Student: The target is an MmcQ-like protein from Actinomycetota.

Target sequence: MTRDLLVQICLEQPEAIEDFPFGEHVSVFKVGGKMFALLPFGSDVVSVTVKCDPGKAESLRQKYSAVRASNFHKKHWNRVFLDGSIPLKEIQEWIEDSYDLVVDNLPKTLRSRLQQEIRDLGD

Starting nanobody, numbered sequentially along its chain: QVQLVQSGGGLVQAGGSLRLSCAASVRLDLGWLLGWYRQAPGKQRELVADILGNSVMDYADSGKGRFTISRDNAKNTVYLQMNRLKPEDTAVYYCHAGDIVRPDLEAWGQGTQVTVSS

Predicted starting complex, target first:
């Protein structure tokens, strides 16, 4: 249930796709060929890994025990455990922020088109 | 249980090259983060390079442009090609493997000395 809701949030982002570049046990959500969220299967506690600016990523890890450094590229990625301590609304916002960060670093033409589409959706 | 066996290393003149190898005892699919760390005397172990899947690579600034990480899935082996070696690259080099989602699933290689003489 909770995992399916996170999948829905990820796929609602403009032109987001689900892919499995690291095997069947983890969903990877991409825009413009770049990852913005990772969502494992089969864990007792659902988690999502999202991109975040390094300063904010560190601050969130200090603020929330359910926010951990990712196993990869630890400066820019946080793993968020849905253990009930963090409202889903905040986790949704972090997924959307991650998507926006990834879009901000895409090639100019694609970046401009996607940023306009995000603005039209009324984020 | 993953075991990592390293080979390569040794003594090399400044400006030279070395290729470090690390073979895993079991098949490591693309969901494993594979990497190389190093530790010089009196310093903390630091990341040199890692690779996730076949193409998501991260390099430390100290070796960027000189070092290349790669993997050979058929041989279950990860490599570190080190070019234009400098005396400050002298350290014990360790390979590491960790599951992308379960951090307690990891292994370290035994370490290999790299010594770069001036």
């Amino acid at each position: 249930m909770t995992r399916d809701l996170l999948v829905q949030i990820c796929l609602e982002q403009p032109e987001a796709i689900e892919d499995f570049p690291f095997g069947e046990h983890v969903s990877v959500f991409k825009v413009g060929g770049k990852m913005f969220a990772l969502l494992p299967f089969g864990s007792d506690v659902v988690s999502v890994t999202v991109k975040c600016d390094p300063g904010k990523a560190e601050s969130l890890r200090q603020k929330y025990s359910a926010v951990r450094a990712s196993n990869f590229h630890k400066k820019h990625w946080n793993r968020v455990f849905l253990d009930g301590s963090i409202p889903l609304k905040e986790i949704q916002e972090w997924i959307e922020d991650s998507y926006d960060l990834v879009v901000d670093n895409l090639p100019k033409t694609l970046r401009s088109r996607l940023q306009q589409e995000i603005r039209d959706l009324g984020d | 249980q993953v075991q990592l066996v390293q080979s390569g290393g040794g003594l090399v003149q400044a400006g030279g090259s070395l290729r470090l190898s690390c073979a895993a005892s079991v098949r490591l699919d693309l969901g494993w983060l594979l990497g190389w760390y190093r530790q010089a005397p009196g310093k903390q172990r630091e990341l040199v390079a890692d690779i996730l899947g076949n193409s998501v690579m991260d390099y430390a600034d100290s070796g960027k442009g000189r070092f290349t990480i790669s993997r050979d899935n058929a041989k279950n082996t990860v490599y570190l090609q080190m070019n234009r070696l400098k005396p400050e690259d002298t350290a014990v080099y360790y390979c590491h493997a960790g599951d992308i989602v379960r951090p307690d699933l990891e292994a370290w290689g035994q370490g290999t000395q790299v010594t770069v003489s001036s």

Tutor: Every structure and binding outcome here is a computed prediction rather than a measurement.

Student: The starting nanobody is our template. Rank G53E, in CDR2, against it: which binds more strongly?

Tutor: The template is predicted to bind more strongly. Its G53 only grazes target F22, and the variant has no reliable pose. Glutamate may put an unwelcome charge beside that ring, or the loop may need glycine's flexibility.

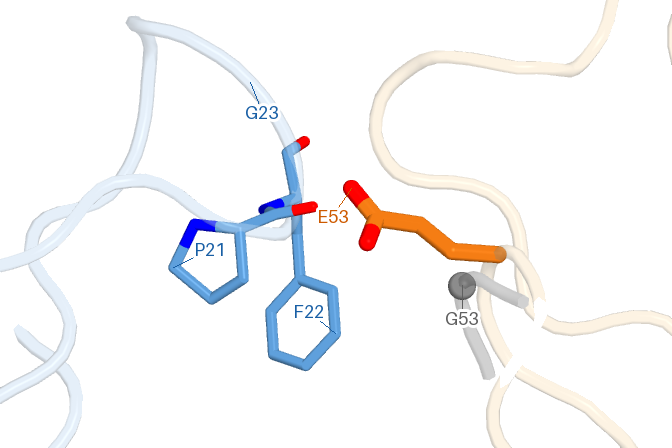
G53E laid onto the earlier design's pose near target P21, F22 and G23, with the old side chain gray, the new one orange and target residues blue. Each close-up shows one of several predicted models, with close polar atoms joined by dashes; the discussion ignores those that don't recur across predictions.

Student: Is L33E with G53N and I100M something I'd regret ordering?

Tutor: Probably; predicted binding gets worse. In the template, L33 in CDR1 rests on target F72, while I100 in CDR3 lies against target F22, L38 and F72. A charge beside this hydrophobic patch could be costly, but the variant cannot be placed with confidence, and no change can be blamed alone.

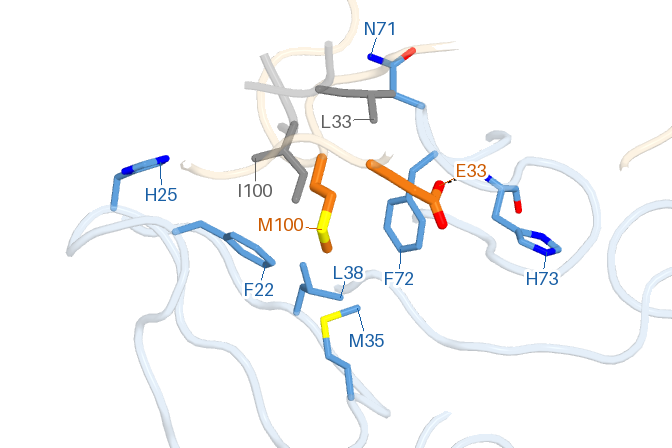
I100M and L33E near target F22, L38, N71 and F72.

Student: Describe the binding consequence of D50K, I100V and R102P together.

Tutor: Decline, by prediction. Binder D50 in CDR2 only brushes target H73, as binder R102 in CDR3 does target N71 and R79. The changes reverse a charge, shorten a packing side chain and stiffen a loop. Without a dependable pose, the cause stays open.

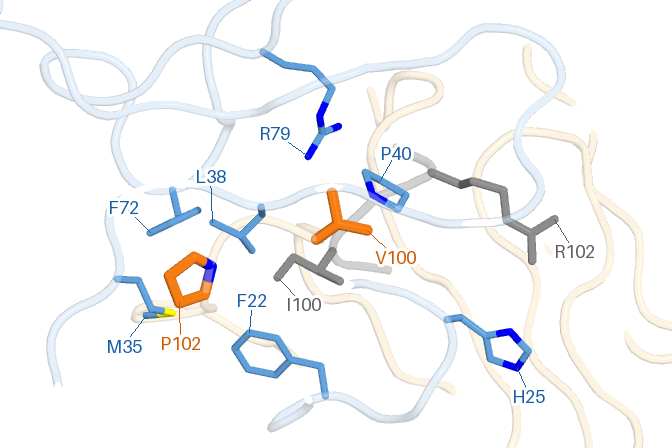
I100V and R102P near target F22, L38, F72 and R79.

Student: Would G53Y disrupt binding?

Tutor: Yes, binding is predicted to weaken. The faint contact of binder G53 with target F22 gives way to an uncertain pose. Since glutamate and tyrosine both lose here, the likelier issue is size or backbone shape rather than charge.

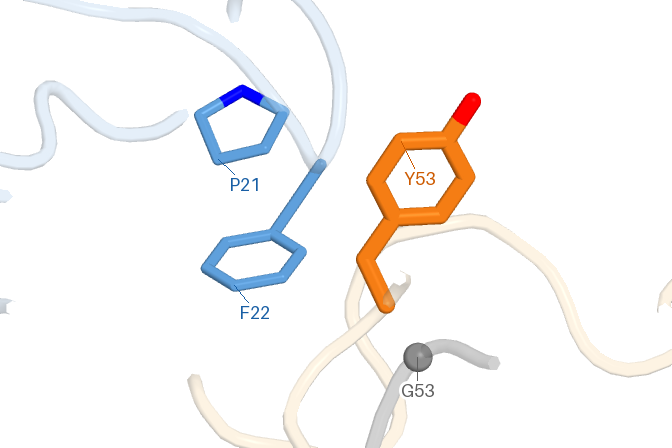
G53Y near target P21 and F22.

Student: Should L30W, in CDR1, be considered a downgrade from the template?

Tutor: Yes, a predicted downgrade. Binder L30 leans on target F22, whereas the tryptophan variant has no clear placement. The larger ring may fit poorly in this arrangement, though there are no contacts to confirm that.

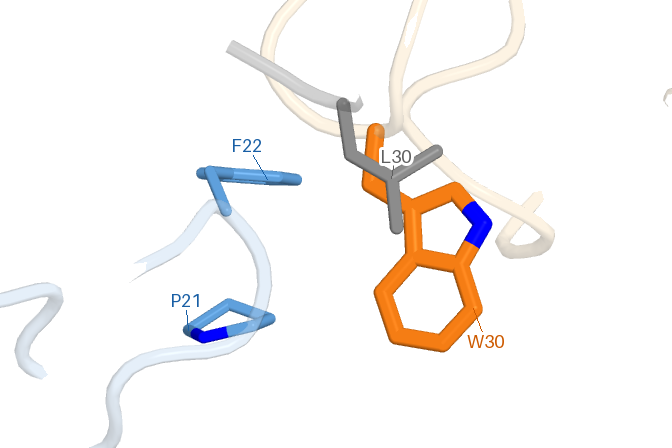
L30W near target P21 and F22.

Student: Rank L33S against the template: which binds more strongly?

Tutor: The variant appears stronger in the prediction and becomes the template. Serine still touches target F72, as leucine does. Binder D50 gains a hydrogen bond to the backbone of target H73, and binder R102 and P103 gain backbone hydrogen bonds to target N71. Meanwhile, target F22 loses its packing with binder L30 and its backbone hydrogen bond with binder G31. The smaller side chain may let the nanobody settle closer to the target's N71 to H73 loop.

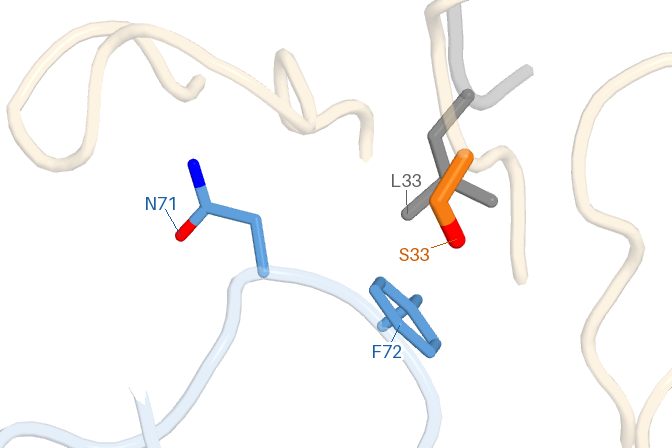
L33S near target N71 and F72.

Student: Would I regret ordering L30K with I100Y and P103Y?

Tutor: Probably; predicted binding gets far worse. In the template, L30 now only skims target P21 and F22, I100 sits against target F22 and F72, and P103 contacts target N71 and R79. No trustworthy pose emerges for the variant. Two tyrosines might crowd CDR3, but their effects cannot be separated from the lysine's.

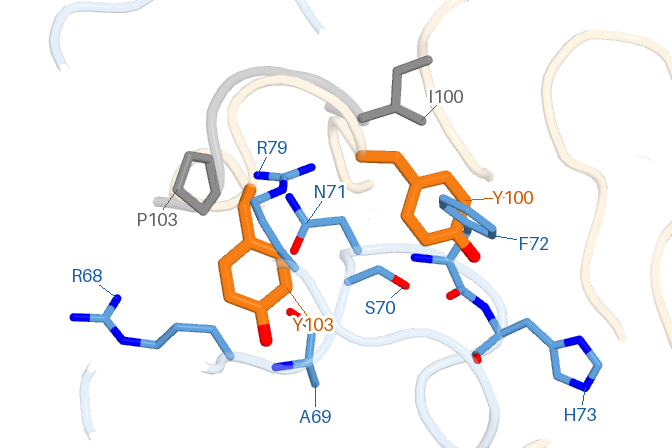
I100Y and P103Y laid onto the earlier design's pose near target R68, N71, F72 and R79.

Student: Give me a verdict on the binding consequence of V101T, in CDR3.

Tutor: None, as predicted binding stays about the same, so the template keeps valine. Both residues nestle against target H25, V26 and P40 and make a backbone hydrogen bond to target R79. Threonine has nearly valine's branched shape, which probably explains why its hydroxyl is tolerated.

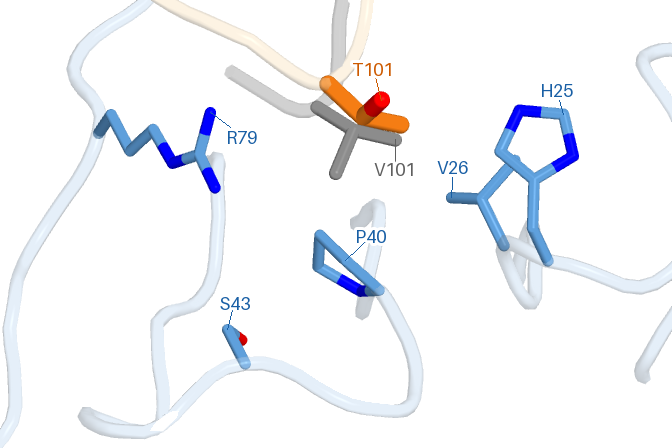
V101T near target H25, V26, P40 and R79.

Student: Would L30F disrupt binding?

Tutor: No, predicted binding looks undisturbed, and the template stays. Leucine hardly reaches target P21 and F22, and phenylalanine only grazes F22. An aromatic ring near another seems to offer little unless the two actually pack together.

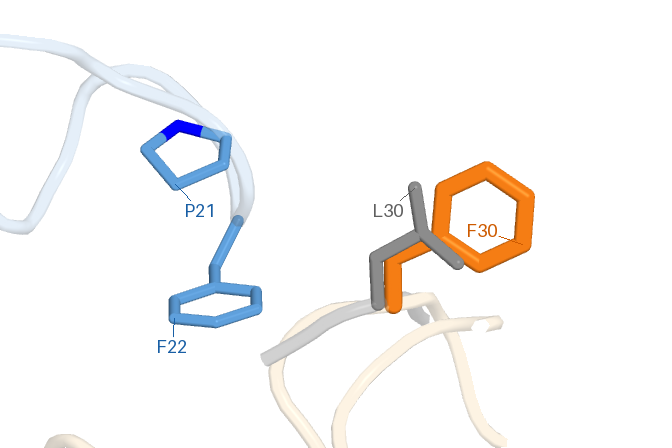
L30F near target P21 and F22.

Student: Does P103A count as a downgrade?

Tutor: No, it is predicted to be essentially a lateral move, and it is not kept. Alanine retains proline's backbone hydrogen bond to target N71 and its packing against target R79. Binder Y37 also picks up target K74, and binder I100 target V26, without clear benefit. The proline ring appears dispensable.

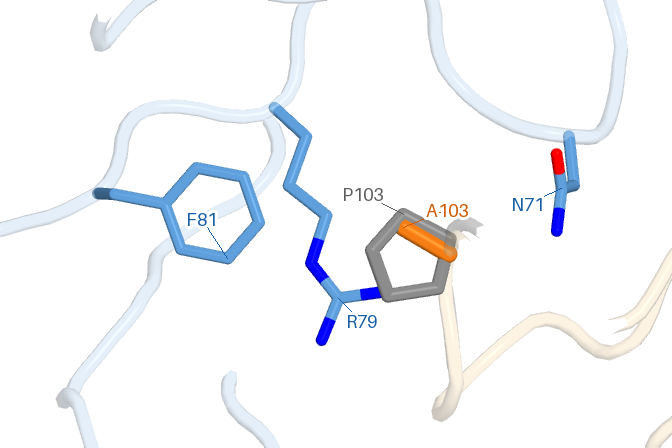
P103A near target N71, R79 and F81.

Student: Rank the CDR3 combination D99T, P103W and E106H against the template: which is stronger?

Tutor: Neither; they look equivalent in the prediction, so the template stands. Binder positions 99 and 103 keep their backbone hydrogen bonds to target N71, and tryptophan extends the packing from target R79 to R68 and F81. However, histidine gives up the salt bridge between binder E106 and target K74, amid other shifts. Gains and losses may cancel.

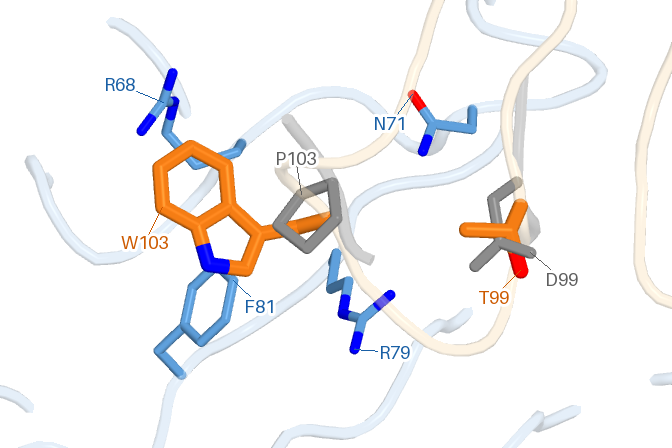
P103W and D99T near target R68, N71, R79 and F81.

Student: Is L52W, in CDR2, an order I'd regret?

Tutor: Probably; modelled binding gets worse. Binder L52 lies against target F22, M35 and F72, and tryptophan keeps these while reaching target L38. The contacts alone don't explain the loss. Perhaps the bulky ring fits only with strain.

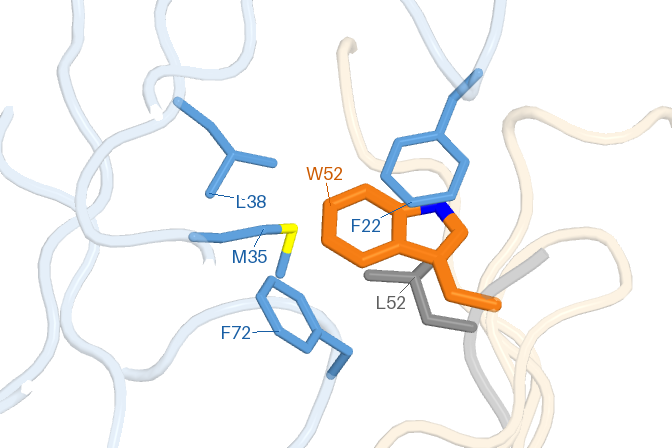
L52W near target F22, M35, L38 and F72.

Student: What does G31T, in CDR1, do to binding?

Tutor: Improvement, and the predicted gain is large, so G31T joins L33S in the template. Threonine, like glycine, only brushes target F22. Next door, binder L30 regains its packing against that ring, while binder R102 loses its backbone hydrogen bond to target N71. Threonine restricts the backbone more than glycine and may hold CDR1 in a useful shape, though the contacts hardly account for so large an effect.

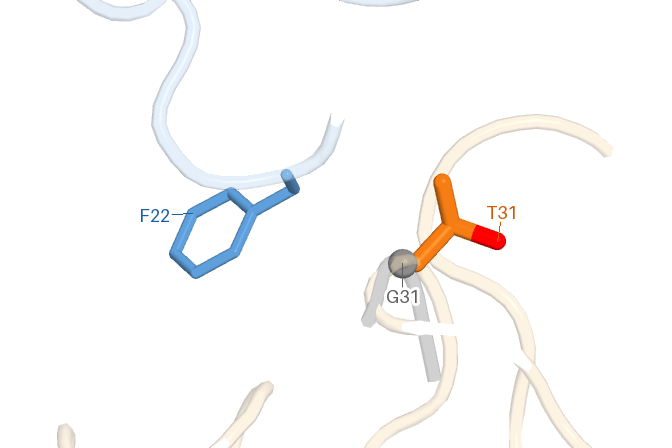
G31T near target F22.

Student: Would L30F with I100L and P103E disrupt binding?

Tutor: Yes, predicted binding is far worse. Binder F30 still meets target F22, L100 keeps isoleucine's contacts, and E103 even adds a salt bridge with target R68. But binder S33 loses target F72, and binder D50 loses its hydrogen bond and packing with target H73. A looser hold on that loop may outweigh the new charge pair, though no single change is isolated as the cause.

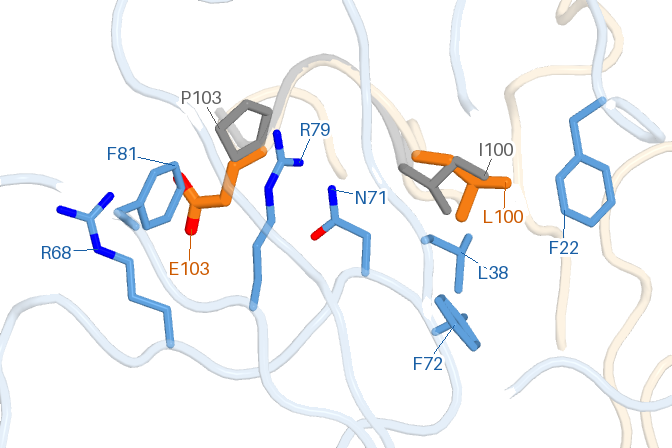
I100L and P103E near target F22, R68, F72, R79 and F81.

Student: Should we consider L52Y a downgrade?

Tutor: Yes, a large predicted downgrade. Tyrosine touches target F22 and F72 just as leucine does, while binder V56 loses contact with target F22. A rigid ring with a polar tip may suit this greasy patch poorly and displace its neighbor.

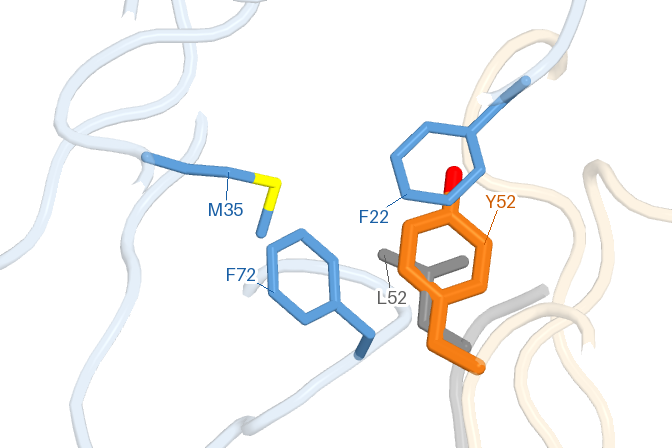
L52Y near target F22, M35 and F72.

Student: Which binds more strongly, L52F or the template?

Tutor: The template, according to the prediction. Phenylalanine adds target M35 and L38 to leucine's contacts, but binder V56 again loses target F22, and binder D50 stops packing against target H73. All three aromatic replacements lose, which suggests a problem of bulk or shape beyond tyrosine's hydroxyl.

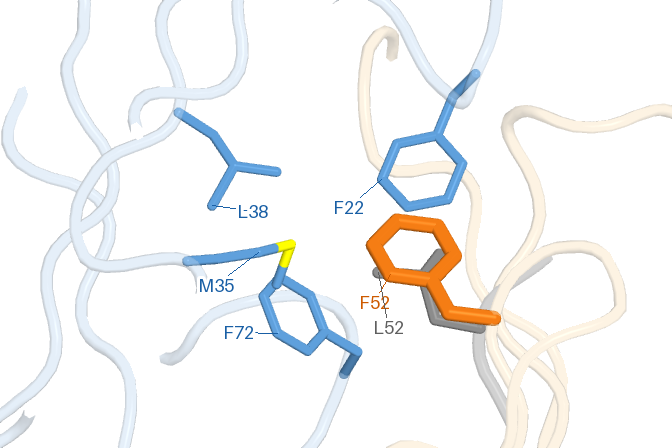
L52F near target F22, M35, L38 and F72.

Student: Would I regret ordering I100F?

Tutor: Probably; binding is expected to weaken. Phenylalanine keeps isoleucine's packing with target F22 and F72 and its backbone hydrogen bond to target R79, and it reaches target L38. Yet binder V56 and D50 lose the same packing as with L52F. A ring entering this patch from either position may push other parts of the binder away.

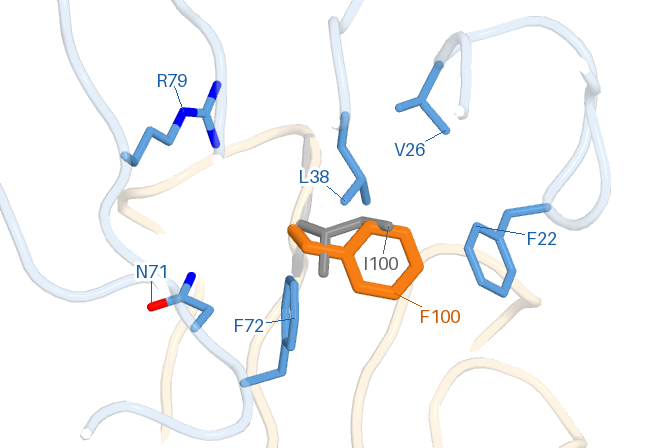
I100F near target F22, L38, F72 and R79.

Student: Describe the consequence of D29S, D58V and P103I together.

Tutor: Improvement in predicted binding, so all three enter the template. In CDR1, position 29 has no steady target contact before or after. In CDR2, valine at 58 gives up aspartate's hydrogen bond to target H73 but packs against both F72 and H73. In CDR3, isoleucine at 103 adds target R68 to proline's contacts.

Among other shifts, binder S33 gains a hydrogen bond to the backbone of target N71, while binder I100 loses target F72. Broader nonpolar packing plausibly helps, but the credit belongs to the set.

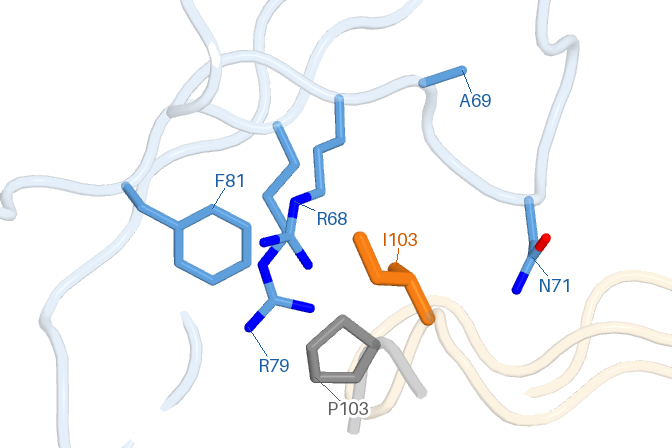
P103I near target R68, N71, R79 and F81.

Student: Which design is best overall?

Tutor: The one carrying D29S, G31T, L33S, D58V and P103I. It is predicted to bind far better than the start, with a confidently modelled interface.

Final sequence: QVQLVQSGGGLVQAGGSLRLSCAASVRLSLTWSLGWYRQAPGKQRELVADILGNSVMVYADSGKGRFTISRDNAKNTVYLQMNRLKPEDTAVYYCHAGDIVRIDLEAWGQGTQVTVSS

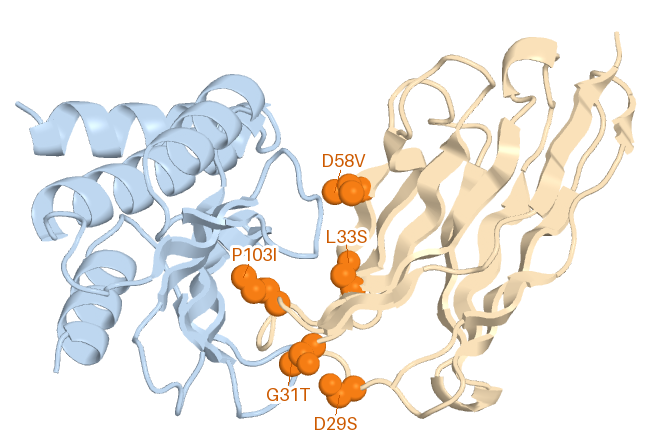
The whole final complex, with the target pale blue, the binder pale orange and the side chains that differ from the start as orange spheres.

Student: What does this target want from a binder?

Tutor: The predictions favor moderately sized aliphatic side chains over the target's F22, M35 and F72 patch, supplied by binder L30, L52, V56, V58 and I100. They also favor a polar grip on the target's N71 to K74 loop. Binder S33 and D50 hydrogen-bond to its backbone, binder D99 and I103 make backbone hydrogen bonds to target N71, and binder E106 pairs with target K74.

Binder I100 and V101 make backbone hydrogen bonds to target R79, and threonine serves about as well at 101. Binder I103 covers target R68, R79 and F81, although its benefit is seen only alongside other changes. The clearest individual gains come from a small serine at binder position 33 and threonine at 31.

In the binder, the predictions argue against aromatic rings at 52 or 100, replacing G53, and tryptophan at 30, at least in the starting design. Extra contacts at one position often accompany weaker predicted binding, so judge each change by what the rest of the interface keeps.